# Mutational analysis of a nanobody designed against a bacterial CSD domain-containing protein

The target is a bacterial CSD domain-containing protein, with the sequence: MSDVKIDGTVKWFNPRKGYGFIATPDGRDIFVHYSSISGDGYKTLAEGDSVIFDIVEGDKGLRAENVIPKSASTTEEPVTEEQATEEVES

The starting nanobody, numbered sequentially rather than by an antibody scheme, is: EVQLAESGGGLVEPGGSLRLSCAASGRGFWIVDMGWGRQAPGKQRELVATIDLRGNTEYVDSVKGRFTISRDNAKNTVYLQMNSLKPEDTAVYYCNAEALNAREERLESWGQGTQVTVSS

All structures and binding effects described here come from computation, not measurement.

## Trial 1: p.Arg27Glu, p.Leu100Glu and p.Ala102Thr

In the starting design, the initial template, CDR3 residue Leu100 rests against target Tyr19 and Phe21. Binder Arg27 only grazes target Asp59, and binder Ala102 grazes target Phe21 and Asp29. The variant ranks far lower, and its position on the target cannot be modelled reliably. A carboxylate at 100 is probably ill suited to these aromatic rings, although the mutations are not tested separately.

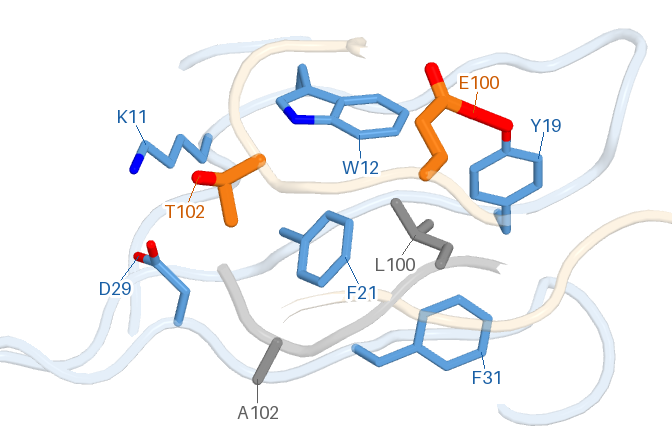
Mutations p.Leu100Glu and p.Ala102Thr near target Tyr19, Phe21 and Asp29, with old side chains in gray, new ones in orange and target residues in blue. Here and below, any dashes link polar atoms that lie close in one sampled model; some don't hold up in repeat predictions, and the text doesn't count them.

## Trial 2: p.Arg54Gly and p.Glu104Gly

Arg54, in CDR2, lies against target Tyr34 and Tyr42 and hydrogen-bonds to Tyr42 and the Lys43 backbone. Glu104, in CDR3, contacts target Lys11, Trp12 and Phe21, forming a salt bridge to Lys11 and a hydrogen bond to Trp12. The double mutant is predicted to bind far worse. No dependable complex emerges, plausibly because two anchoring side chains disappear together.

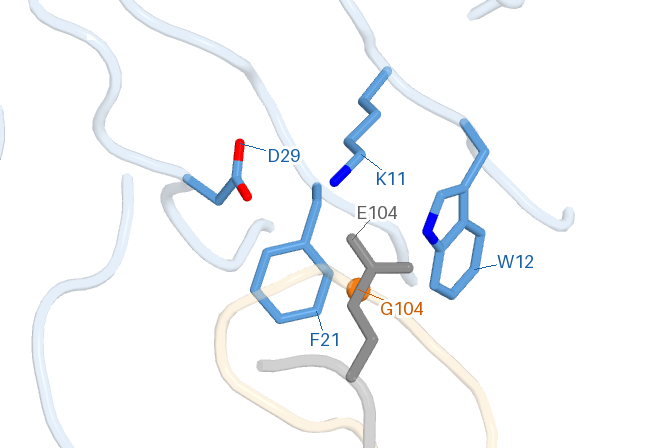
Mutation p.Glu104Gly beside target Lys11, Trp12, Phe21 and Asp29.

## Trial 3: p.Gly28Asn, p.Phe29Leu and p.Leu53Ile

CDR1 residues Gly28 and Phe29 form backbone hydrogen bonds with target Asp59 and Lys60, respectively, while CDR2 residue Leu53 sits against target Tyr19 and His33. These mutations are predicted to impair binding severely. The binding geometry becomes uncertain, leaving no contacts from which to identify the cause.

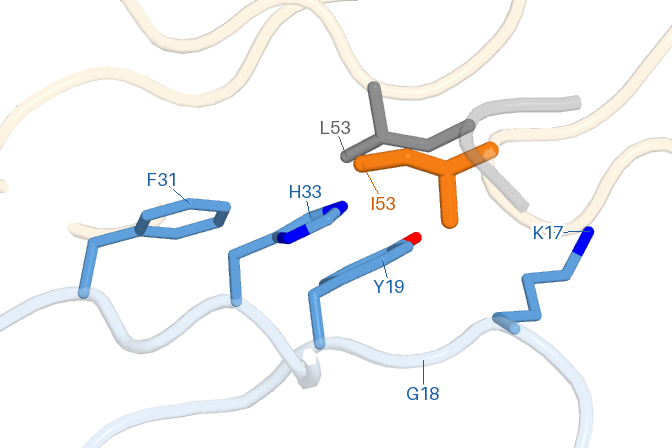
Mutation p.Leu53Ile near target Tyr19, Phe31 and His33.

## Trial 4: p.Asp52Phe, p.Glu104Gln and p.Leu107Lys

Binder Asp52 touches target Lys17, whereas binder Leu107 has no stable partner. Binder Glu104, despite its salt bridge to target Lys11, lies close to the like charge of target Asp29. The variant ranks higher and becomes the template.

Gln104 gives up the salt bridge but hydrogen-bonds to both target Trp12 and Asp29, suggesting that a neutral amide turns repulsion into a useful contact. Phe52 still meets target Lys17, and Lys107 remains unengaged. Binder Asp33 and the Arg54 backbone gain contacts with target Lys17, while Gly28 loses its backbone bond. The gain cannot be assigned to one mutation.

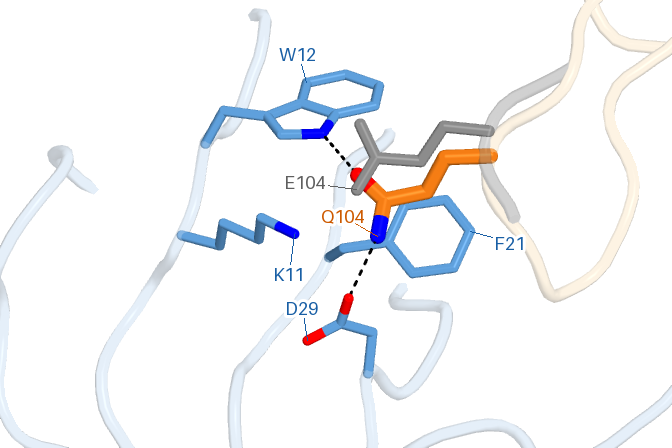
Mutation p.Glu104Gln among target Lys11, Trp12, Phe21 and Asp29.

## Trial 5: p.Trp30Tyr, p.Phe52Asp and p.Asn56Lys

Trp30, in CDR1, spans target Phe21, Phe31, Lys60 and Gly61. In CDR2, Phe52 contacts target Lys17 and Asn56 contacts target Arg16. Predicted binding is far worse than for the template, and no convincing placement is found. The smaller ring at 30 and a positive charge near target Arg16 may both contribute; Asp52 was compatible with the starting complex.

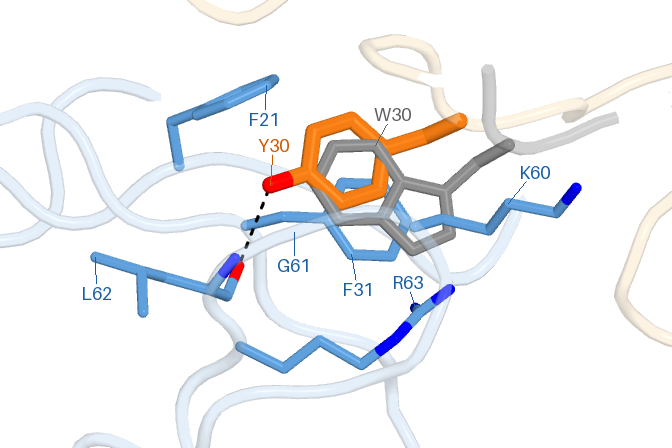
Mutation p.Trp30Tyr near target Phe21, Phe31, Lys60 and Gly61.

## Trial 6: p.Phe29Ser, p.Leu53Ile and p.Glu58Lys

Binder Phe29 now only brushes target Lys60, Leu53 lies against target Tyr19 and His33, and Glu58 forms a salt bridge with target Arg16. This combination ranks lower. Ser29 remains marginal, and Ile53 keeps both partners while adding target Tyr34. Lys58 scarcely reaches target Arg16, making the charge reversal the most evident likely cost.

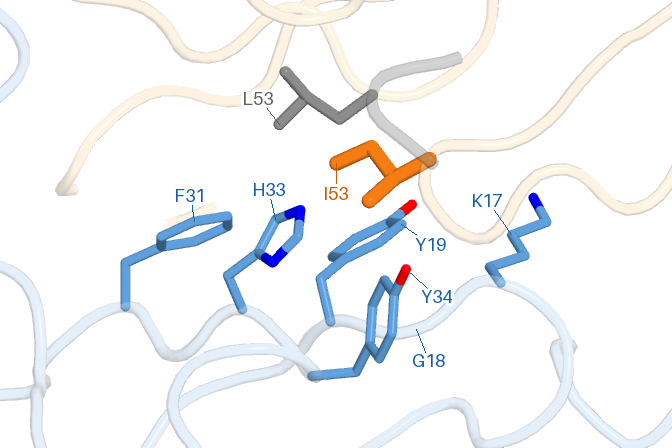
Mutation p.Leu53Ile beside target Tyr19, His33 and Tyr34.

## Trial 7: p.Phe52Leu, p.Leu100Gly and p.Asn101Arg

In the template, Leu100 nestles among target Trp12, Tyr19, Phe21 and Phe31. Binder Phe52 adjoins target Lys17, and Asn101 makes glancing contact with target Phe21. The variant is predicted to bind much worse, with no trustworthy model of the complex. Glycine presumably leaves the aromatic patch uncovered, though the other mutations may add to the loss.

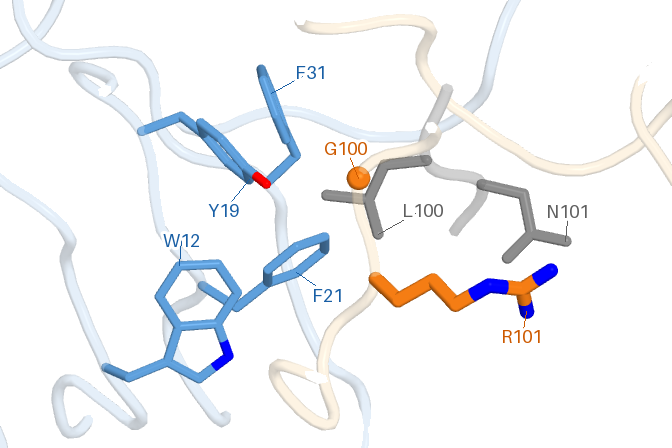
Mutations p.Leu100Gly and p.Asn101Arg near target Trp12, Tyr19, Phe21 and Phe31.

## Trial 8: p.Asn56Asp and p.Gln104Gly

Binder Asn56 lies against target Arg16, and Gln104 hydrogen-bonds to target Trp12 and Asp29 while contacting Lys11 and Phe21. Together the mutations are predicted to impair binding. Asp56 gains a salt bridge to target Arg16, but Gly104 retains only a faint contact with target Phe21, and binder Arg54 loses its bond to target Tyr42. The new ion pair apparently cannot offset these losses.

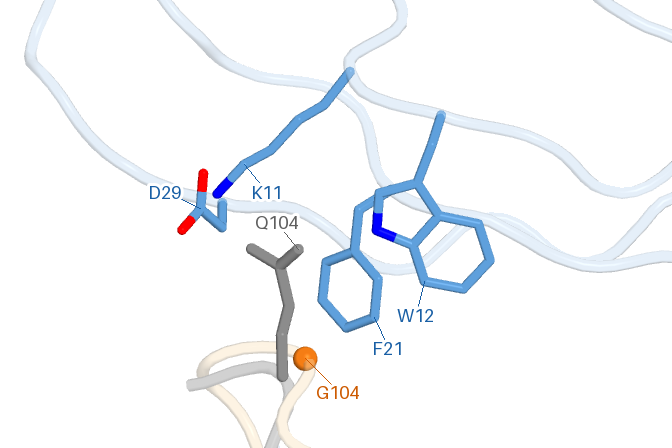
Mutation p.Gln104Gly beside target Lys11, Trp12, Phe21 and Asp29.

## Trial 9: p.Thr57Met, p.Leu100Arg and p.Arg106Trp

The backbone of binder Thr57 hydrogen-bonds to target Arg16, Leu100 occupies the aromatic patch, and Arg106 hydrogen-bonds to target Tyr19. The triple mutant ranks below the template. Neither Met57 nor Trp106 holds a lasting contact. Arg100 still lies along target Trp12, Tyr19 and Phe21 and bonds to Tyr19, but placing a charge there while losing Arg106 may be a poor exchange.

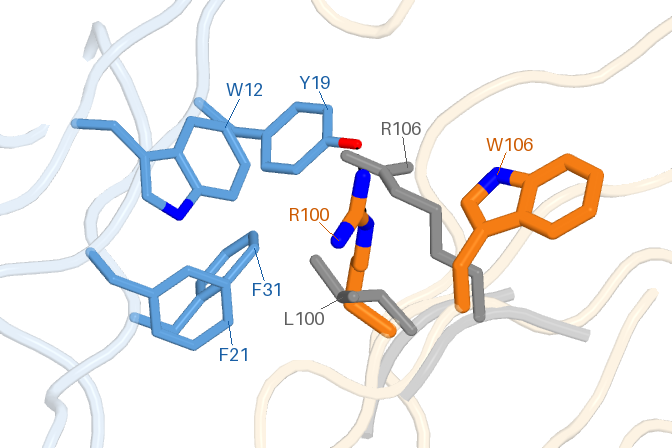
Mutations p.Leu100Arg and p.Arg106Trp near target Trp12, Tyr19, Phe21 and Phe31.

## Trial 10: p.Asp33Met, p.Arg54Phe and p.Gln104Asn

Binder Asp33 forms a salt bridge with target Lys17 and a hydrogen bond with Tyr19. The Arg54 side chain bonds to target Tyr42 and the Pro15 and Lys43 backbones, and Gln104 links target Trp12 and Asp29. A large loss of binding is predicted, and the complex cannot be placed with confidence. Methionine and phenylalanine cannot reproduce these polar interactions, which probably contributes.

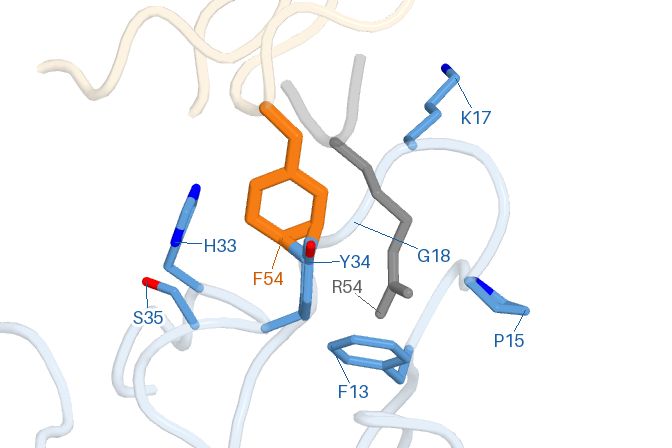
Mutation p.Arg54Phe near target Pro15, Lys17, Gly18 and Tyr34.

## Trial 11: p.Trp30Tyr and p.Leu100Phe

Binder Trp30 and Leu100 both contact target Phe21 and Phe31, with Trp30 extending to Lys60 and Gly61 and Leu100 to Trp12 and Tyr19. The variant is predicted to bind worse. Tyr30 leaves target Phe21, reaches Arg63 and bonds to the Gly61 backbone. Phe100 touches only target Tyr19 and Phe21, and binder Arg106 loses its hydrogen bond. A rigid ring may fit this patch less well than a branched aliphatic chain.

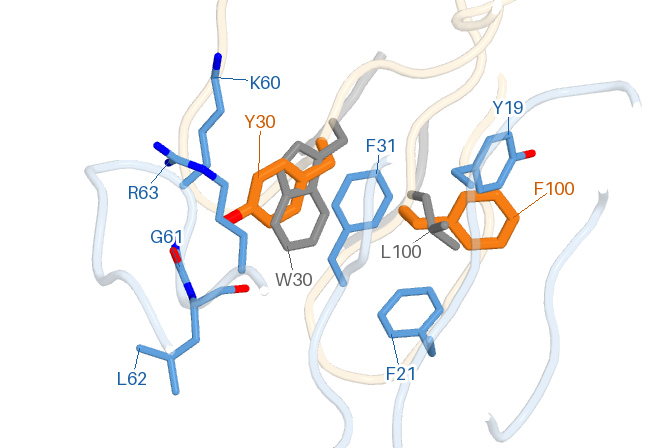
Mutations p.Trp30Tyr and p.Leu100Phe near target Tyr19, Phe21, Phe31 and Gly61.

## Trial 12: p.Arg54Lys and p.Gln104Gly

Binder Arg54 connects target Pro15, Lys17, Tyr34, Tyr42 and Lys43, while Gln104 bonds to target Trp12 and Asp29. The result ranks lower. Lys54 preserves the hydrogen bonds to target Pro15 and Tyr42 but loses those to the Lys17 and Lys43 backbones, and Gly104 merely skims target Trp12 and Phe21. Lysine seems an incomplete substitute for the broad guanidinium group, although the glycine could explain the decline by itself.

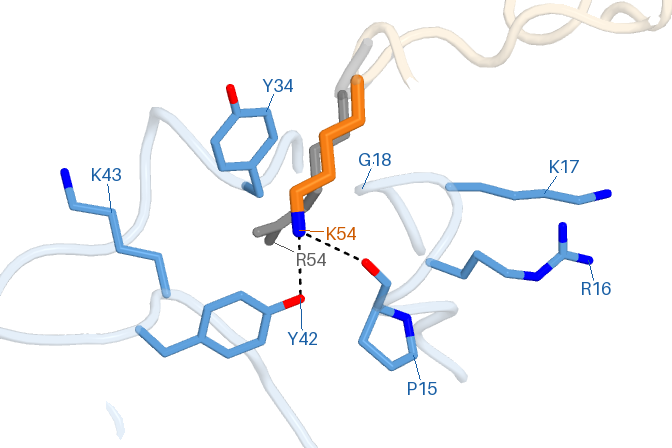
Mutation p.Arg54Lys among target Pro15, Lys17, Tyr34, Tyr42 and Lys43.

## Trial 13: p.Val32Ser and p.Gln104Asn

Val32, in CDR1, leans on target Tyr19, and binder Gln104 reaches target Trp12 and Asp29. The pair is predicted to impair binding greatly and yields no reliable complex. Asparagine may be too short to bridge the same partners. However, Gly104 variants of this template still adopt a defined pose, so losing the nonpolar valine probably matters too.

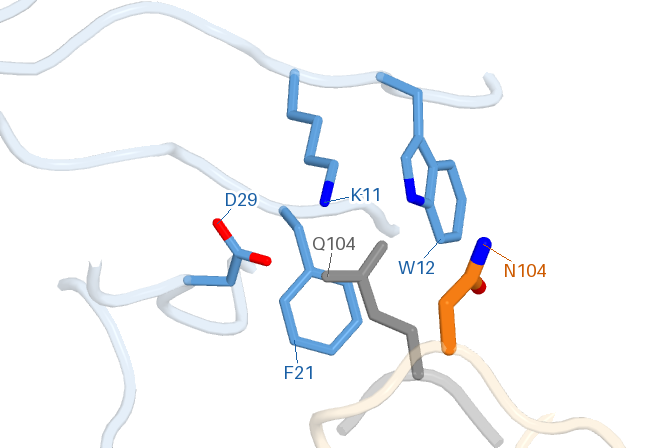
Mutation p.Gln104Asn near target Trp12 and Asp29, with the variant superimposed on the template's pose.

## Trial 14: p.Thr57Asp and p.Leu100Ile

Binder Thr57 bonds through its backbone to target Arg16, and Leu100 contacts target Trp12, Tyr19, Phe21 and Phe31. This variant is predicted to bind better, and both mutations pass into the template. Ile100 keeps all those aromatic partners except Phe31, while Asp57 has no persistent contact. The contacts do not explain the gain; a closer isoleucine fit or attraction to the nearby basic target loop is possible.

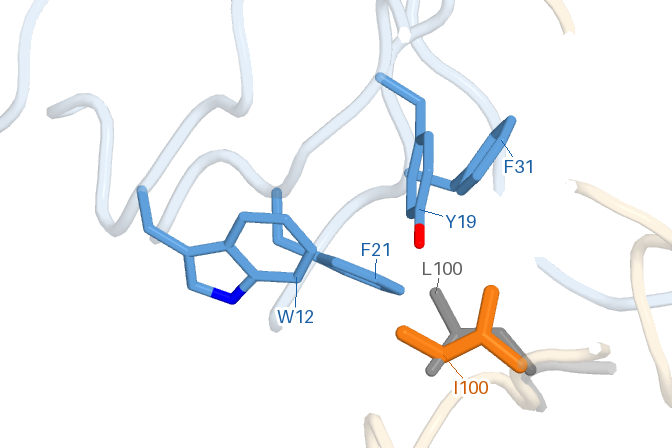
Mutation p.Leu100Ile among target Trp12, Tyr19, Phe21 and Phe31.

## Trial 15: p.Gly28Glu, p.Trp30Tyr and p.Glu58Trp

Binder Gly28 grazes target Lys60, Trp30 covers target Phe21, Phe31 and Lys60 to Leu62, and Glu58 pairs with target Arg16. The mutant ranks lower than the updated template. Glu28 stays peripheral, and Trp58 loses the salt bridge without finding another partner. Tyr30 bonds to the target Gly61 and Leu62 backbones but covers fewer residues. Reduced packing and the lost ion pair are both plausible causes.

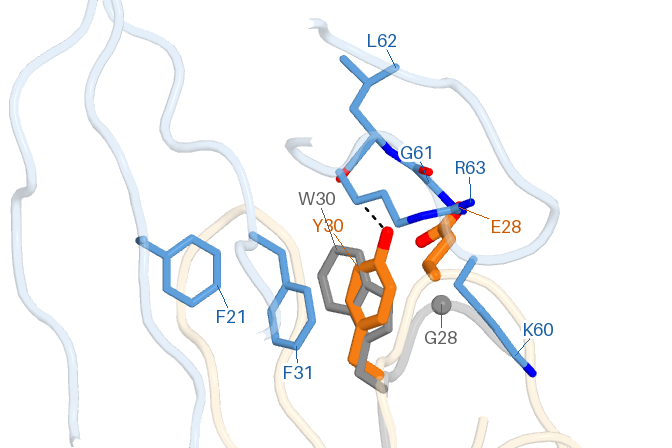
Mutations p.Trp30Tyr and p.Gly28Glu near target Phe31, Lys60, Gly61 and Leu62.

## Trial 16: p.Gly26Trp, p.Gly28Asn and p.Phe52Tyr

CDR1 residues Gly26 and Gly28 lie just within reach of target Lys60, and binder Phe52 rests against target Lys17. The three mutations are predicted to improve binding and are carried forward. Tyr52 maintains the contact with Lys17, Trp26 and Asn28 touch the target only lightly, and Trp30 loses target Phe21. No new interaction accounts for the gain, though replacing two glycines might stiffen CDR1.

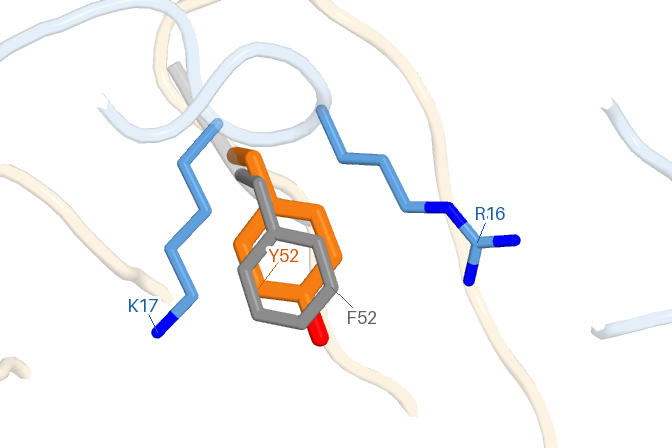
Mutation p.Phe52Tyr beside target Arg16 and Lys17, with the earlier binder superimposed on the variant's pose.

## Trial 17: p.Leu53Ser and p.Ile100Ser

Binder Leu53 covers target Tyr19 and His33, and Ile100 covers target Trp12, Tyr19 and Phe21. The double mutant ranks far lower. Ser53 hydrogen-bonds to target His33 and the Lys17 backbone, but Ser100 hardly reaches the rings, and binder Arg54 loses its bonds to target Lys17 and Tyr42. Small polar groups appear unable to replace the nonpolar packing around target Tyr19.

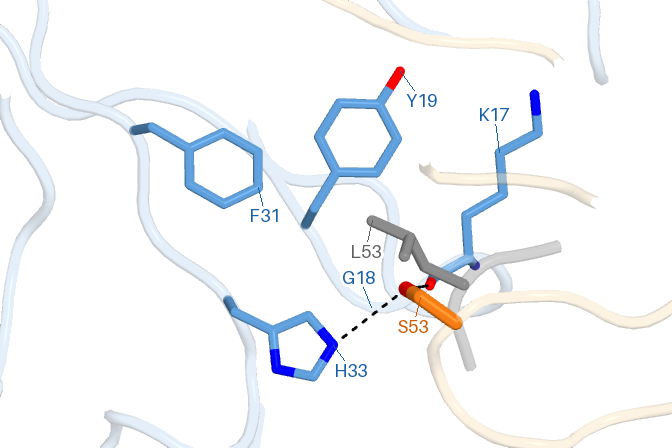
Mutation p.Leu53Ser near target Lys17, Tyr19 and His33.

## Requirements of the target

The best design is that of trial 16, which ranks far higher than the start and has a confidently predicted interface. It carries p.Gly26Trp, p.Gly28Asn, p.Asp52Tyr, p.Thr57Asp, p.Leu100Ile, p.Glu104Gln and p.Leu107Lys.

Its sequence is: EVQLAESGGGLVEPGGSLRLSCAASWRNFWIVDMGWGRQAPGKQRELVATIYLRGNDEYVDSVKGRFTISRDNAKNTVYLQMNSLKPEDTAVYYCNAEAINARQERKESWGQGTQVTVSS

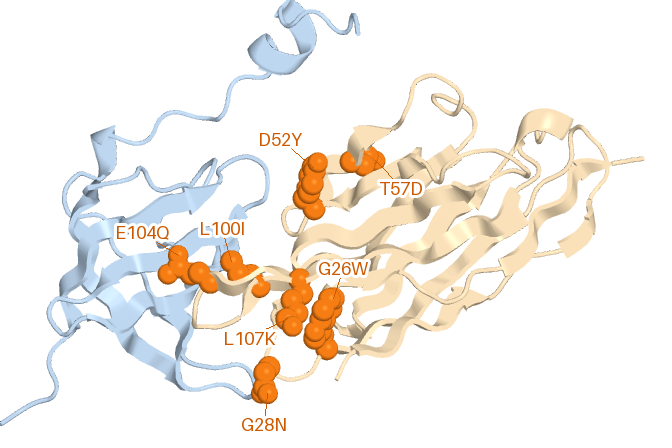
The final complex, with the target in pale blue, the binder in pale orange and side chains that differ from the start as orange spheres.

Because every trial combines mutations, individual preferences remain inferences. The predictions favor nonpolar cover for the target's aromatic face: isoleucine or leucine at binder position 100 against Trp12, Tyr19 and Phe21, with binder Val32 and Leu53 also against Tyr19. They favor tryptophan at 30, facing target Phe31 and the Lys60 to Leu62 segment; every Tyr30 variant ranks lower.

Around this core, they favor well-matched polar groups. Binder Arg54 ties target Tyr42 to neighboring backbone atoms, Gln104 bridges target Trp12 and Asp29, and Arg106 bonds to target Tyr19. Target Lys17 suits a salt bridge from binder Asp33 and an aromatic ring at 52, while target Arg16 suits binder Asn56 and an acidic residue at 58.

The predictions argue against tiny, charged or aromatic residues at binder position 100, serine at 32 or 53, shorter side chains at 104, replacement of Arg54, and positive charge facing target Arg16.